# Tuning an antibody Fv against an Actinomycetota polyketide cyclase/dehydrase

Target, a polyketide cyclase/dehydrase from Actinomycetota: MATLRSELAIAKPADVVWSVVVDDPIESWFPLIASSAVEGTSRTIVLQDGTKVEERIVTRDSTLRRFQYQIVGGDLPVESHLGTVDVIETSPTSSLVVYSTEIAPDAIGDVMGPAIAESLSGIRDRLE

Starting Fv, heavy and light variable domains: VH: QITLKESGPTLVKPTQTLTLTCTVSGFSLIYISVHWIRQPPGKALEWLGVILIQGSQDYNAAFMSRLTITKDNSKNQVVLTMNNMDPVDTATYYCARSPPFILIFDYWGQGTLVTVSS VL: DIQMTQSPSSLSASVGDRVTITCKASQDIGFFLAWYQQKPGKAPKLLIYDASKRATGVPDRFSGSGYGTDFTFTISSLQPEDIATYFCQQARSYPLTFGQGTKLEIK

Folding the sequences together gives this model.
């Protein structure tokens, strides 16, 4: 089990950043993702190379500004996974985004870590 | 240190089958896809196909009827088989890796020139 | 299939010049575009991915921009070692396709 965490400060109000995370198609800010489709709590992801990832949305809490999801199927060699995106208000005009991932086996964590860090820059770049 | 190296015959007669082996080092085929790309002399690169991490293939439709890509994760090998070779298939053949899940080529083999002639 | 058309096909410039090469996709590819440098007898070398991001170890004089169908690759100050052929590649969908190349020479 690998534990991954990346964080990035964004000079935007927390609700603005939160709307990108939950309202926008994930491919609009996550460079690794070519397309997505959401149906209820299920999300189907196609990565740039055609790899398919089936996800279940576990938490969407607008009070905490916490979004969590699990990989539940598809083409990735994942034994277990939980992804967490937190949007933390640091002032009326600024936020901290924390993207955490618990993933097994450890080796897939080494593959996913850089993509997670890059996705945070994608959120910032979309808002600036 | 990440490396890829193509090996196999450099001269093939028309109608024969070409088999090329890409031997990789410094990364695992469990997590990283390898593609085959060729370049006819003086012409643009042509993507031939890929074997994805889970073992499925995607082929360029222009070649798919005579193209097979396989891999052995434990031997660090990706194998291209191309049937019914023709003089127009004369090219430098490259294997190249993509970073995880994206379709760019950050490391390439040196390439091997395959000449198809009688 | 997505066709990639480069312009110009060849280019001659002096050391220190700003060089610009363009690439057009036959359909919208978002930012899924890469640029490669290829010297004679060598494999291509990745310079730019995601339209504008430099690969590791690539000097700052190389840059890229664009979104959708129109993309630009720039060398801000041409150096003698930059003599090569430059290709774009779409990374949006299979089959992956390359531009025909731009041969860059020093005059």
């Amino acid at each position: 089990m690998a534990t991954l965490r990346s964080e990035l400060a964004i000079a935007k109000p927390a609700d603005v950043v939160w709307s990108v995370v939950v309202d926008d198609p994930i491919e609009s800010w996550f460079p690794l993702i070519a397309s997505s489709a959401v149906e209820g709590t299920s999300r189907t992801i196609v990565l740039q190379d055609g790899t398919k990832v089936e996800e279940r949305i576990v938490t969407r809490d607008s009070t905490l500004r916490r979004f969590q999801y699990q990989i539940v199927g598809g083409d990735l060699p994942v034994e277990s996974h939980l992804g967490t995106v937190d949007v933390i208000e640091t002032s009326p005009t600024s936020s901290l985004v924390v993207y955490s991932t618990e993933i097994a086996p450890d080796a897939i964590g080494d593959v996913m870590g850089p993509a997670i860090a890059e996705s945070l820059s994608g959120i910032r770049d979309r808002l600036e | 240190q990440i490396t890829l190296k193509e090996s196999g015959p450099t001269l093939v007669k028309p109608t024969q089958t070409l088999t090329l082996t890409c031997t990789v080092s410094g990364f695992s085929l469990i997590y990283i896809s390898v593609h085959w790309i060729r370049q006819p002399p003086g012409k643009a690169l042509e993507w031939l196909g890929v074997i994805l991490i889970q073992g499925s293939q995607d082929y360029n439709a222009a070649f798919m009827s005579r193209l097979t890509i396989t891999k052995d994760n434990s031997k660090n090998q990706v194998v291209l088989t191309m049937n019914n070779m023709d003089p127009v298939d004369t090219a430098t053949y490259y294997c190249a890796r993509s970073p995880p899940f994206i379709l760019i080529f950050d490391y390439w083999g040196q390439g091997t020139l395959v000449t198809v002639s009688s | 299939d997505i066709q990639m058309t480069q312009s110009p096909s060849s280019l001659s410039a002096s050391v220190g010049d700003r060089v610009t090469i363009t690439c057009k996709a036959s359909q919208d590819i978002g930012f899924f575009l890469a640029w490669y440098q290829q010297k004679p007898g060598k494999a291509p070398k990745l310079l730019i991915y995601d339209a504008s991001k430099r690969a590791t170890g690539v000097p700052d004089r190389f840059s890229g921009s664009g979104y959708g169908t129109d993309f630009t690759f720039t060398i801000s100050s041409l150096q003698p070692e930059d003599i090569a052929t430059y290709f774009c590649q779409q990374a949006r969908s299979y089959p992956l396709t390359f531009g025909q190349g731009t041969k860059l020479e020093i005059k």

The modelled site on the target combines a helical stretch from A107 to E118, a largely polar turn within L47 to T51, and loops around L32, D75 and P105. All structures here are computed, and every verdict on binding comes from calculation rather than experiment.

Binder residues are marked heavy or light, and unmarked residues belong to the target. Numbering runs sequentially along each chain instead of following an antibody scheme. Each trial makes one mutation in the best design so far and is judged against that design.

## Around the heavy-chain loops

Trial 1 is heavy Y31K, replacing a CDR-H1 aromatic ring with a flexible cation. The starting design has no reliable placement on the target, so its residues have no contacts to assign. The mutation is predicted to weaken binding. Losing the ring may matter, but the variant's pose is also uncertain.

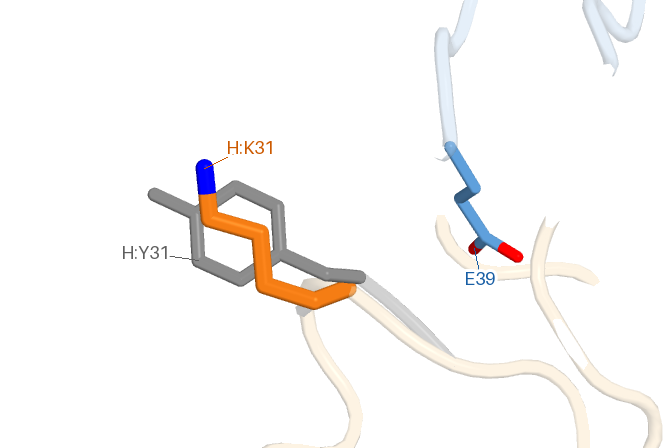
Heavy Y31K near target E39, with the old side chain gray, the new one orange and the target blue. The close-ups each come from a single predicted structure, whose polar contacts are dashed; some don't hold up in repeat predictions, and the text doesn't count them.

Trial 2 replaces the same tyrosine with proline, heavy Y31P. Predicted binding weakens, and the pose remains unresolved. Proline restricts the backbone, although the simplest reading of both substitutions is that the tyrosine is useful.

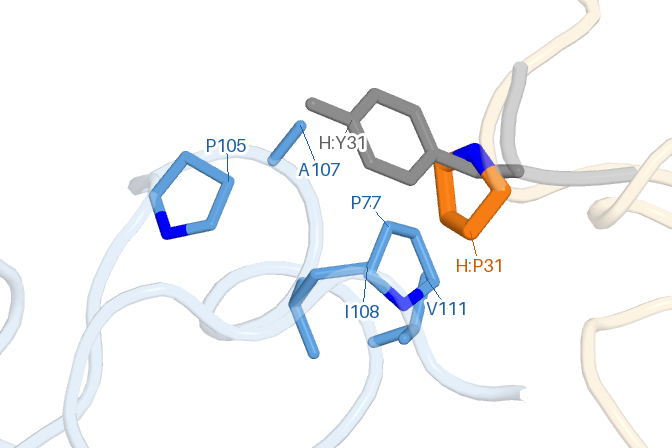
Heavy Y31P with target P77, P105, A107, I108 and V111.

Trial 3, heavy S33A, removes a hydroxyl from CDR-H1. This is predicted to weaken binding. A lost hydrogen bond is plausible, but there is no dependable complex in which to check.

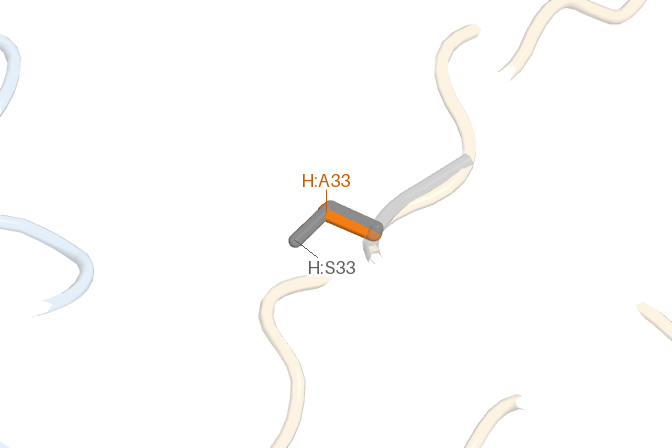
Heavy S33A, with no target residue close enough to draw.

Trial 4, heavy L103N, exchanges a CDR-H3 leucine for a polar amide of similar size. Binding is expected to weaken. The Fv still has no settled placement, so a need for hydrophobic surface here is only an inference.

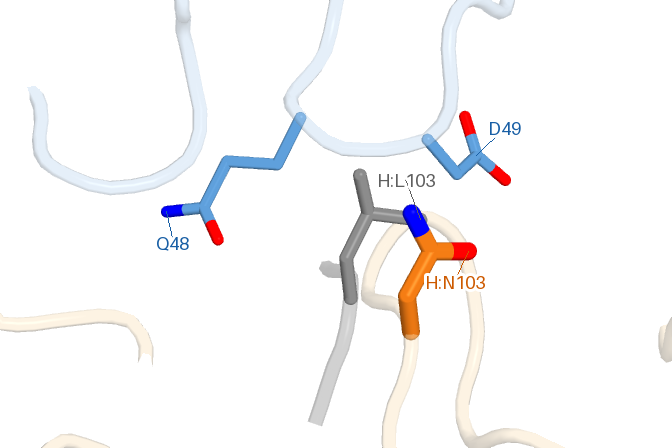
Heavy L103N beside target Q48 and D49.

In trial 5, heavy L52F puts an aromatic ring in place of a CDR-H2 leucine. The prediction is weaker binding, again without a trustworthy pose. The ring may be too bulky for this position.

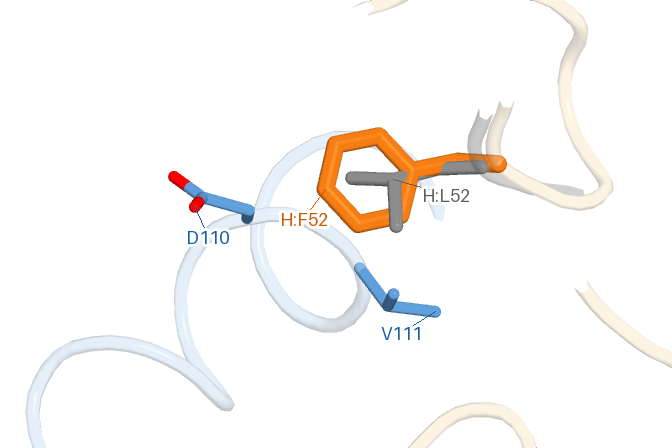
Heavy L52F with target D110 and V111.

Trial 6, still on the starting design, is heavy I102R, trading a branched hydrophobe in CDR-H3 for a long cation. It is predicted to strengthen binding and is carried forward. The complex now has a well-defined pose, in which heavy R102 lies against L32 and forms a salt bridge with E118. Arginine probably suits this spot because its aliphatic stem can cover the leucine while its charged tip reaches the helix.

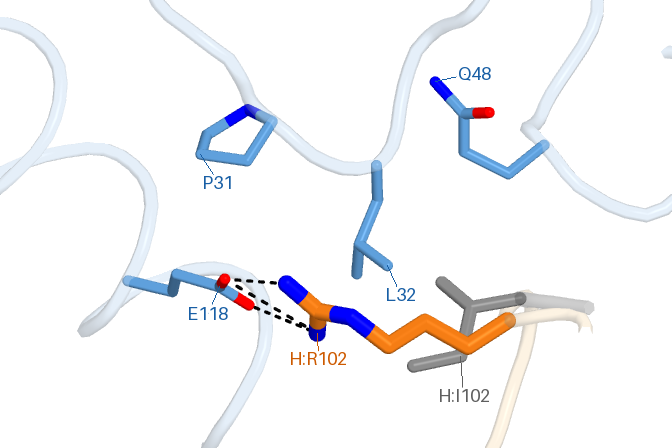
Heavy I102R among target P31, L32, Q48 and E118.

## CDR-H3 and the surrounding loops

Trial 7 is heavy Q54R, at a CDR-H2 glutamine that rests against D75. It is predicted to weaken binding sharply, and the defined pose is lost. Arginine beside aspartate looks attractive on charge alone, but there may be too little room for the longer side chain.

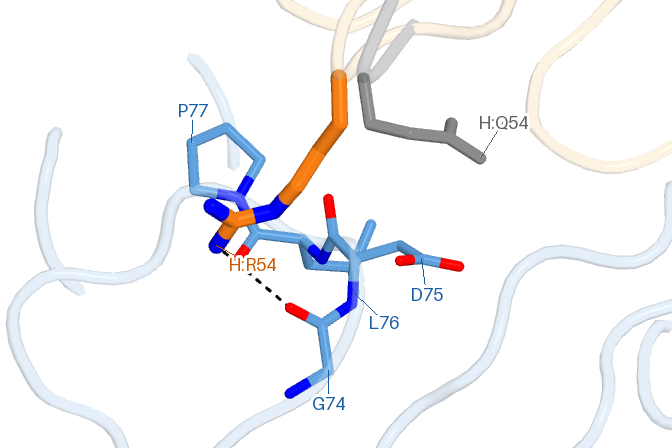
Heavy Q54R beside target G74, D75, L76 and P77.

Trial 8, light R92Y, changes a CDR-L3 arginine that has no consistent contact with the target. Predicted binding becomes much weaker and the placement uncertain. Direct contacts do not explain this result.

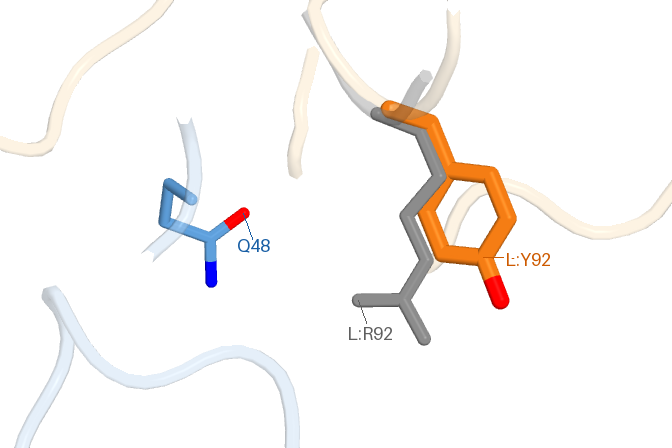
Light R92Y near target Q48.

In trial 9, heavy P100K replaces a CDR-H3 proline that sits against V111 on the helix. Binding is predicted to weaken greatly, with no reliable pose remaining. Lysine probably loosens the loop while bringing a charge to a nonpolar surface.

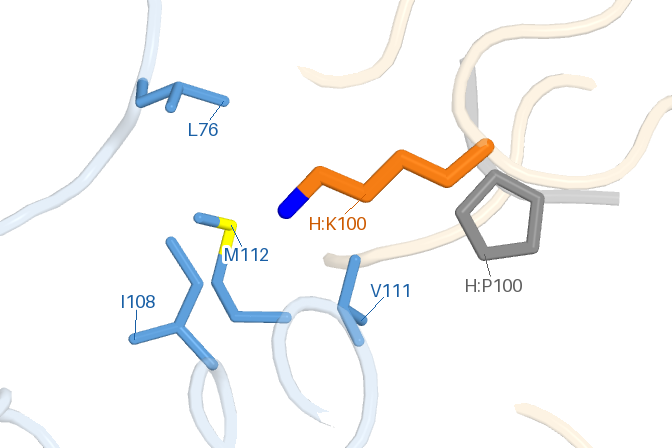
Heavy P100K with target L76, I108, V111 and M112.

Trial 10 is heavy Y31R. In the best design so far, this tyrosine covers P77, A107, I108 and V111. The mutation is predicted to weaken binding severely, and the Fv can no longer be placed with confidence. That hydrophobic patch appears to prefer a broad ring, which also fits the lysine and proline results.

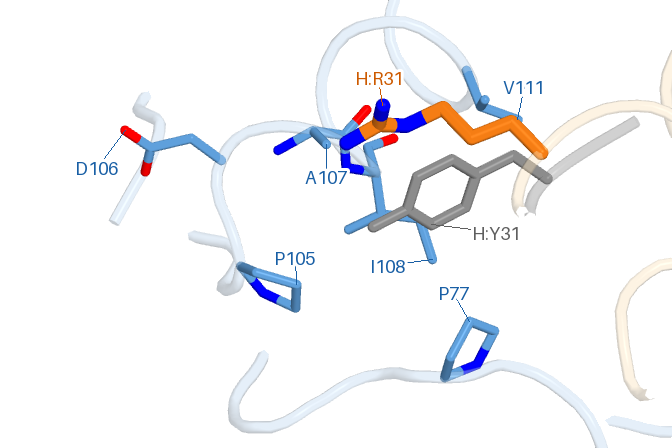
Heavy Y31R with target P77, A107, I108 and V111.

Trial 11, heavy P99N, changes a CDR-H3 proline with no steady partner on the target. Much weaker binding is predicted, and the pose becomes unreliable. The contacts offer no explanation, though in this sequence the proline may help hold the loop's shape.

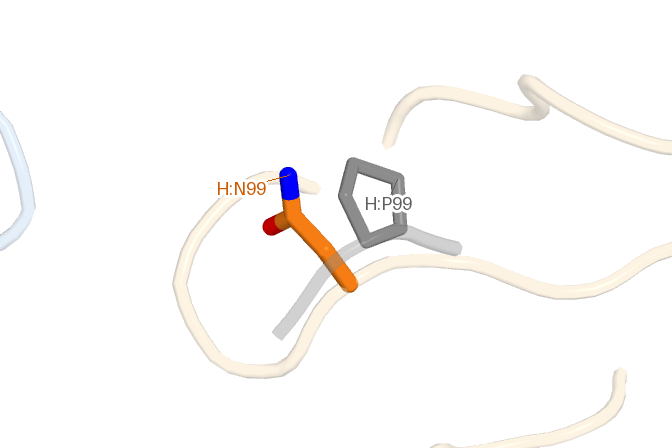
Heavy P99N, with no target residue within drawing range.

Trial 12 is heavy L103Y, at a leucine that leans on Q48 and D49. It is predicted to weaken binding substantially and leaves the complex poorly defined. Taken with the asparagine variant, this suggests a preference for a medium-sized aliphatic side chain. Heavy I102R remains the only mutation retained.

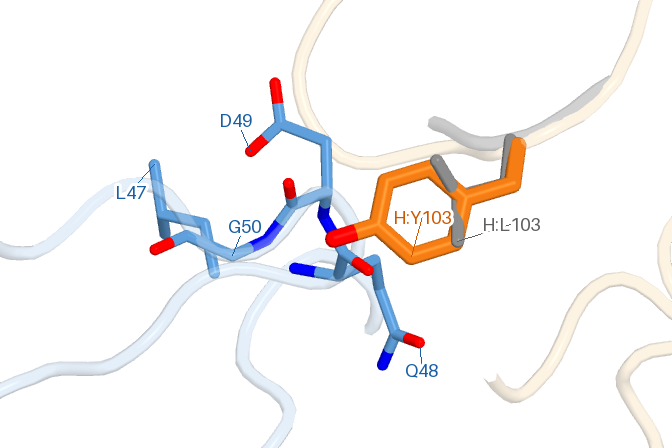
Heavy L103Y beside target L47, Q48, D49 and G50.

## CDR-H1 and CDR-H2

Trial 13, heavy I32Y, enlarges a CDR-H1 residue that makes no persistent target contact. The mutation is predicted to strengthen binding and is kept. The tyrosine has no steady contact either, but other residues shift: heavy I53 meets L76, heavy Q54 hydrogen-bonds to D75, and heavy F101 reaches M112 while losing its backbone hydrogen bond with D49. The benefit therefore seems indirect, perhaps arising from how the loops sit against one another.

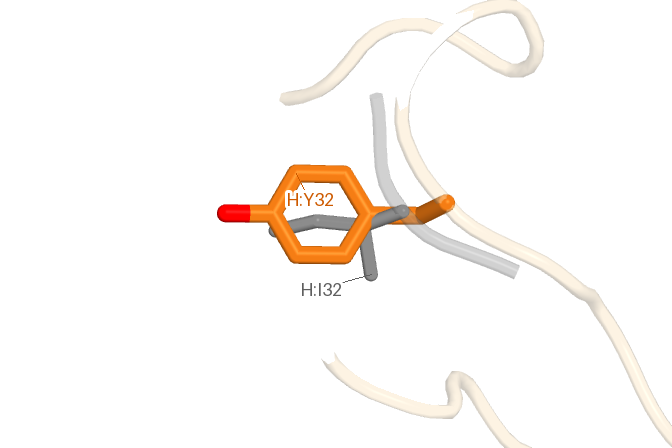
Heavy I32Y, with no target residue near enough to show.

Trial 14, heavy Q54G, removes the side chain that now both touches D75 and hydrogen-bonds to it. Predicted binding strengthens, so the glycine stays. It only grazes D75, but neighbouring heavy I53 now packs against T51 and D75, and heavy P100 gains a backbone-to-backbone hydrogen bond with D49. A small, flexible residue may let CDR-H2 settle closer, which would also account for the arginine result. Giving up one hydrogen bond can pay if the neighbours fit better.

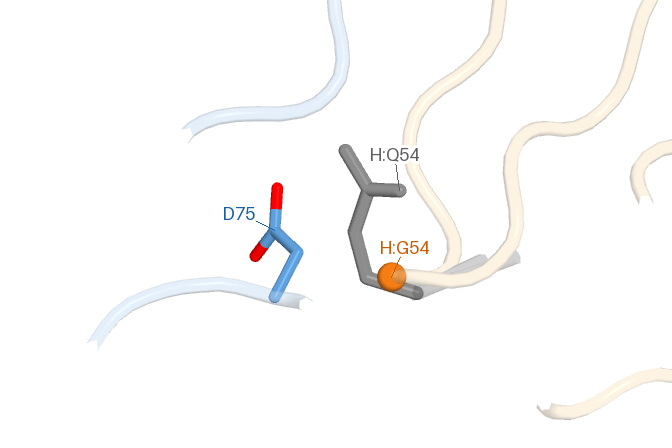
Heavy Q54G beside target D75.

Trial 15 is heavy L52N, at a leucine lying over D49 and G50. Binding is expected to weaken, and leucine is retained. The asparagine makes only glancing contact with D49, G50, T51 and D75, while light F32 loses its packing against Q48. Since phenylalanine was also disfavored, both the shape and the nonpolar character of leucine probably count.

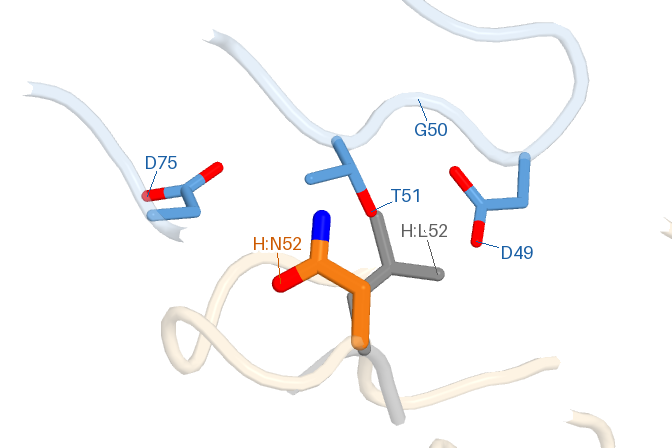
Heavy L52N with target D49, G50, T51 and D75.

## CDR-H3 and CDR-H1 near the turn and helix

Trial 16 repeats heavy P99N, now in a design that has gained heavy I32Y+Q54G and whose proline just brushes D49. This time it is predicted to strengthen binding and is carried forward. The asparagine only skims D49 and V111, but heavy S33 gains a hydrogen bond to D49, and heavy P100 settles against L47 and T51. Extra backbone freedom may help once the adjacent loops have changed. Neither intervening mutation can be credited alone for the reversal.

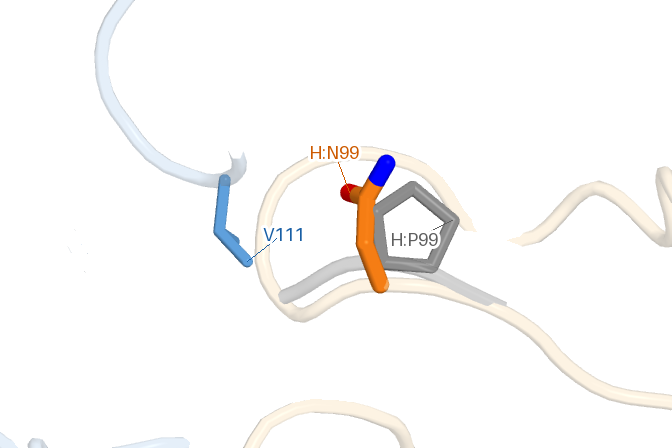
Heavy P99N near target V111.

Trial 17 revisits heavy Y31K, with the tyrosine now resting on P77, A107 and I108. The mutation is predicted to weaken binding drastically and is dropped. No dependable pose survives, probably because a charged chain cannot replace the ring on this nonpolar patch.

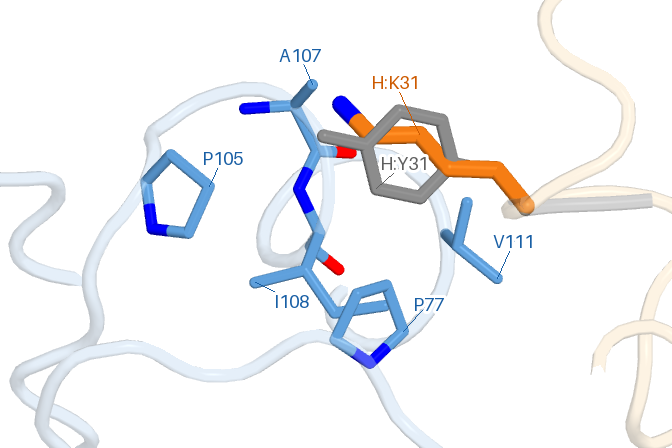
Heavy Y31K with target P77, P105, A107, I108 and V111.

## The whole interface

The best design overall carries heavy I32Y+Q54G+P99N+I102R. It has a confidently modelled interface and is predicted to bind far more strongly than the start.

Its sequence: VH: QITLKESGPTLVKPTQTLTLTCTVSGFSLIYYSVHWIRQPPGKALEWLGVILIGGSQDYNAAFMSRLTITKDNSKNQVVLTMNNMDPVDTATYYCARSNPFRLIFDYWGQGTLVTVSS VL: DIQMTQSPSSLSASVGDRVTITCKASQDIGFFLAWYQQKPGKAPKLLIYDASKRATGVPDRFSGSGYGTDFTFTISSLQPEDIATYFCQQARSYPLTFGQGTKLEIK

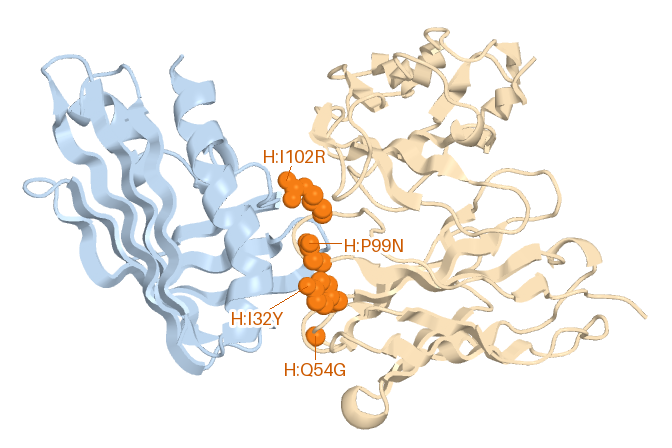
The final complex, with the target pale blue, the binder pale orange and side chains that differ from the start as orange spheres.

Along the target helix, the predictions favor aromatic rings on the hydrophobic surface and positive charge near E118. Heavy Y31 covers P77, A107 and I108, heavy Y32 now reaches V111, and heavy F101 contacts L32, L47, M112 and A115. Heavy R102 and light K53 both form salt bridges with E118. Light D50 places a like charge near that glutamate, a possible liability that no trial tests.

At the turn around D49, they favor leucines at heavy 52 and 103, a hydroxyl at heavy 33, and proline at heavy 100, whose backbone hydrogen-bonds to those of Q48 and D49. Light Y94 adds a hydrogen bond to the D49 backbone, while light F32 and light F31 rest on Q48 and P31, respectively. Beside D75, the preferred arrangement is glycine at heavy 54, with heavy I53 doing the packing.

The predictions argue against charge or proline at heavy 31, arginine at heavy 54, lysine at heavy 100, and aromatic rings or asparagine in place of either leucine. Positions with little direct contact also need care: light 92 prefers arginine to tyrosine, and asparagine at heavy 99 is favored only after the neighbouring loops have changed.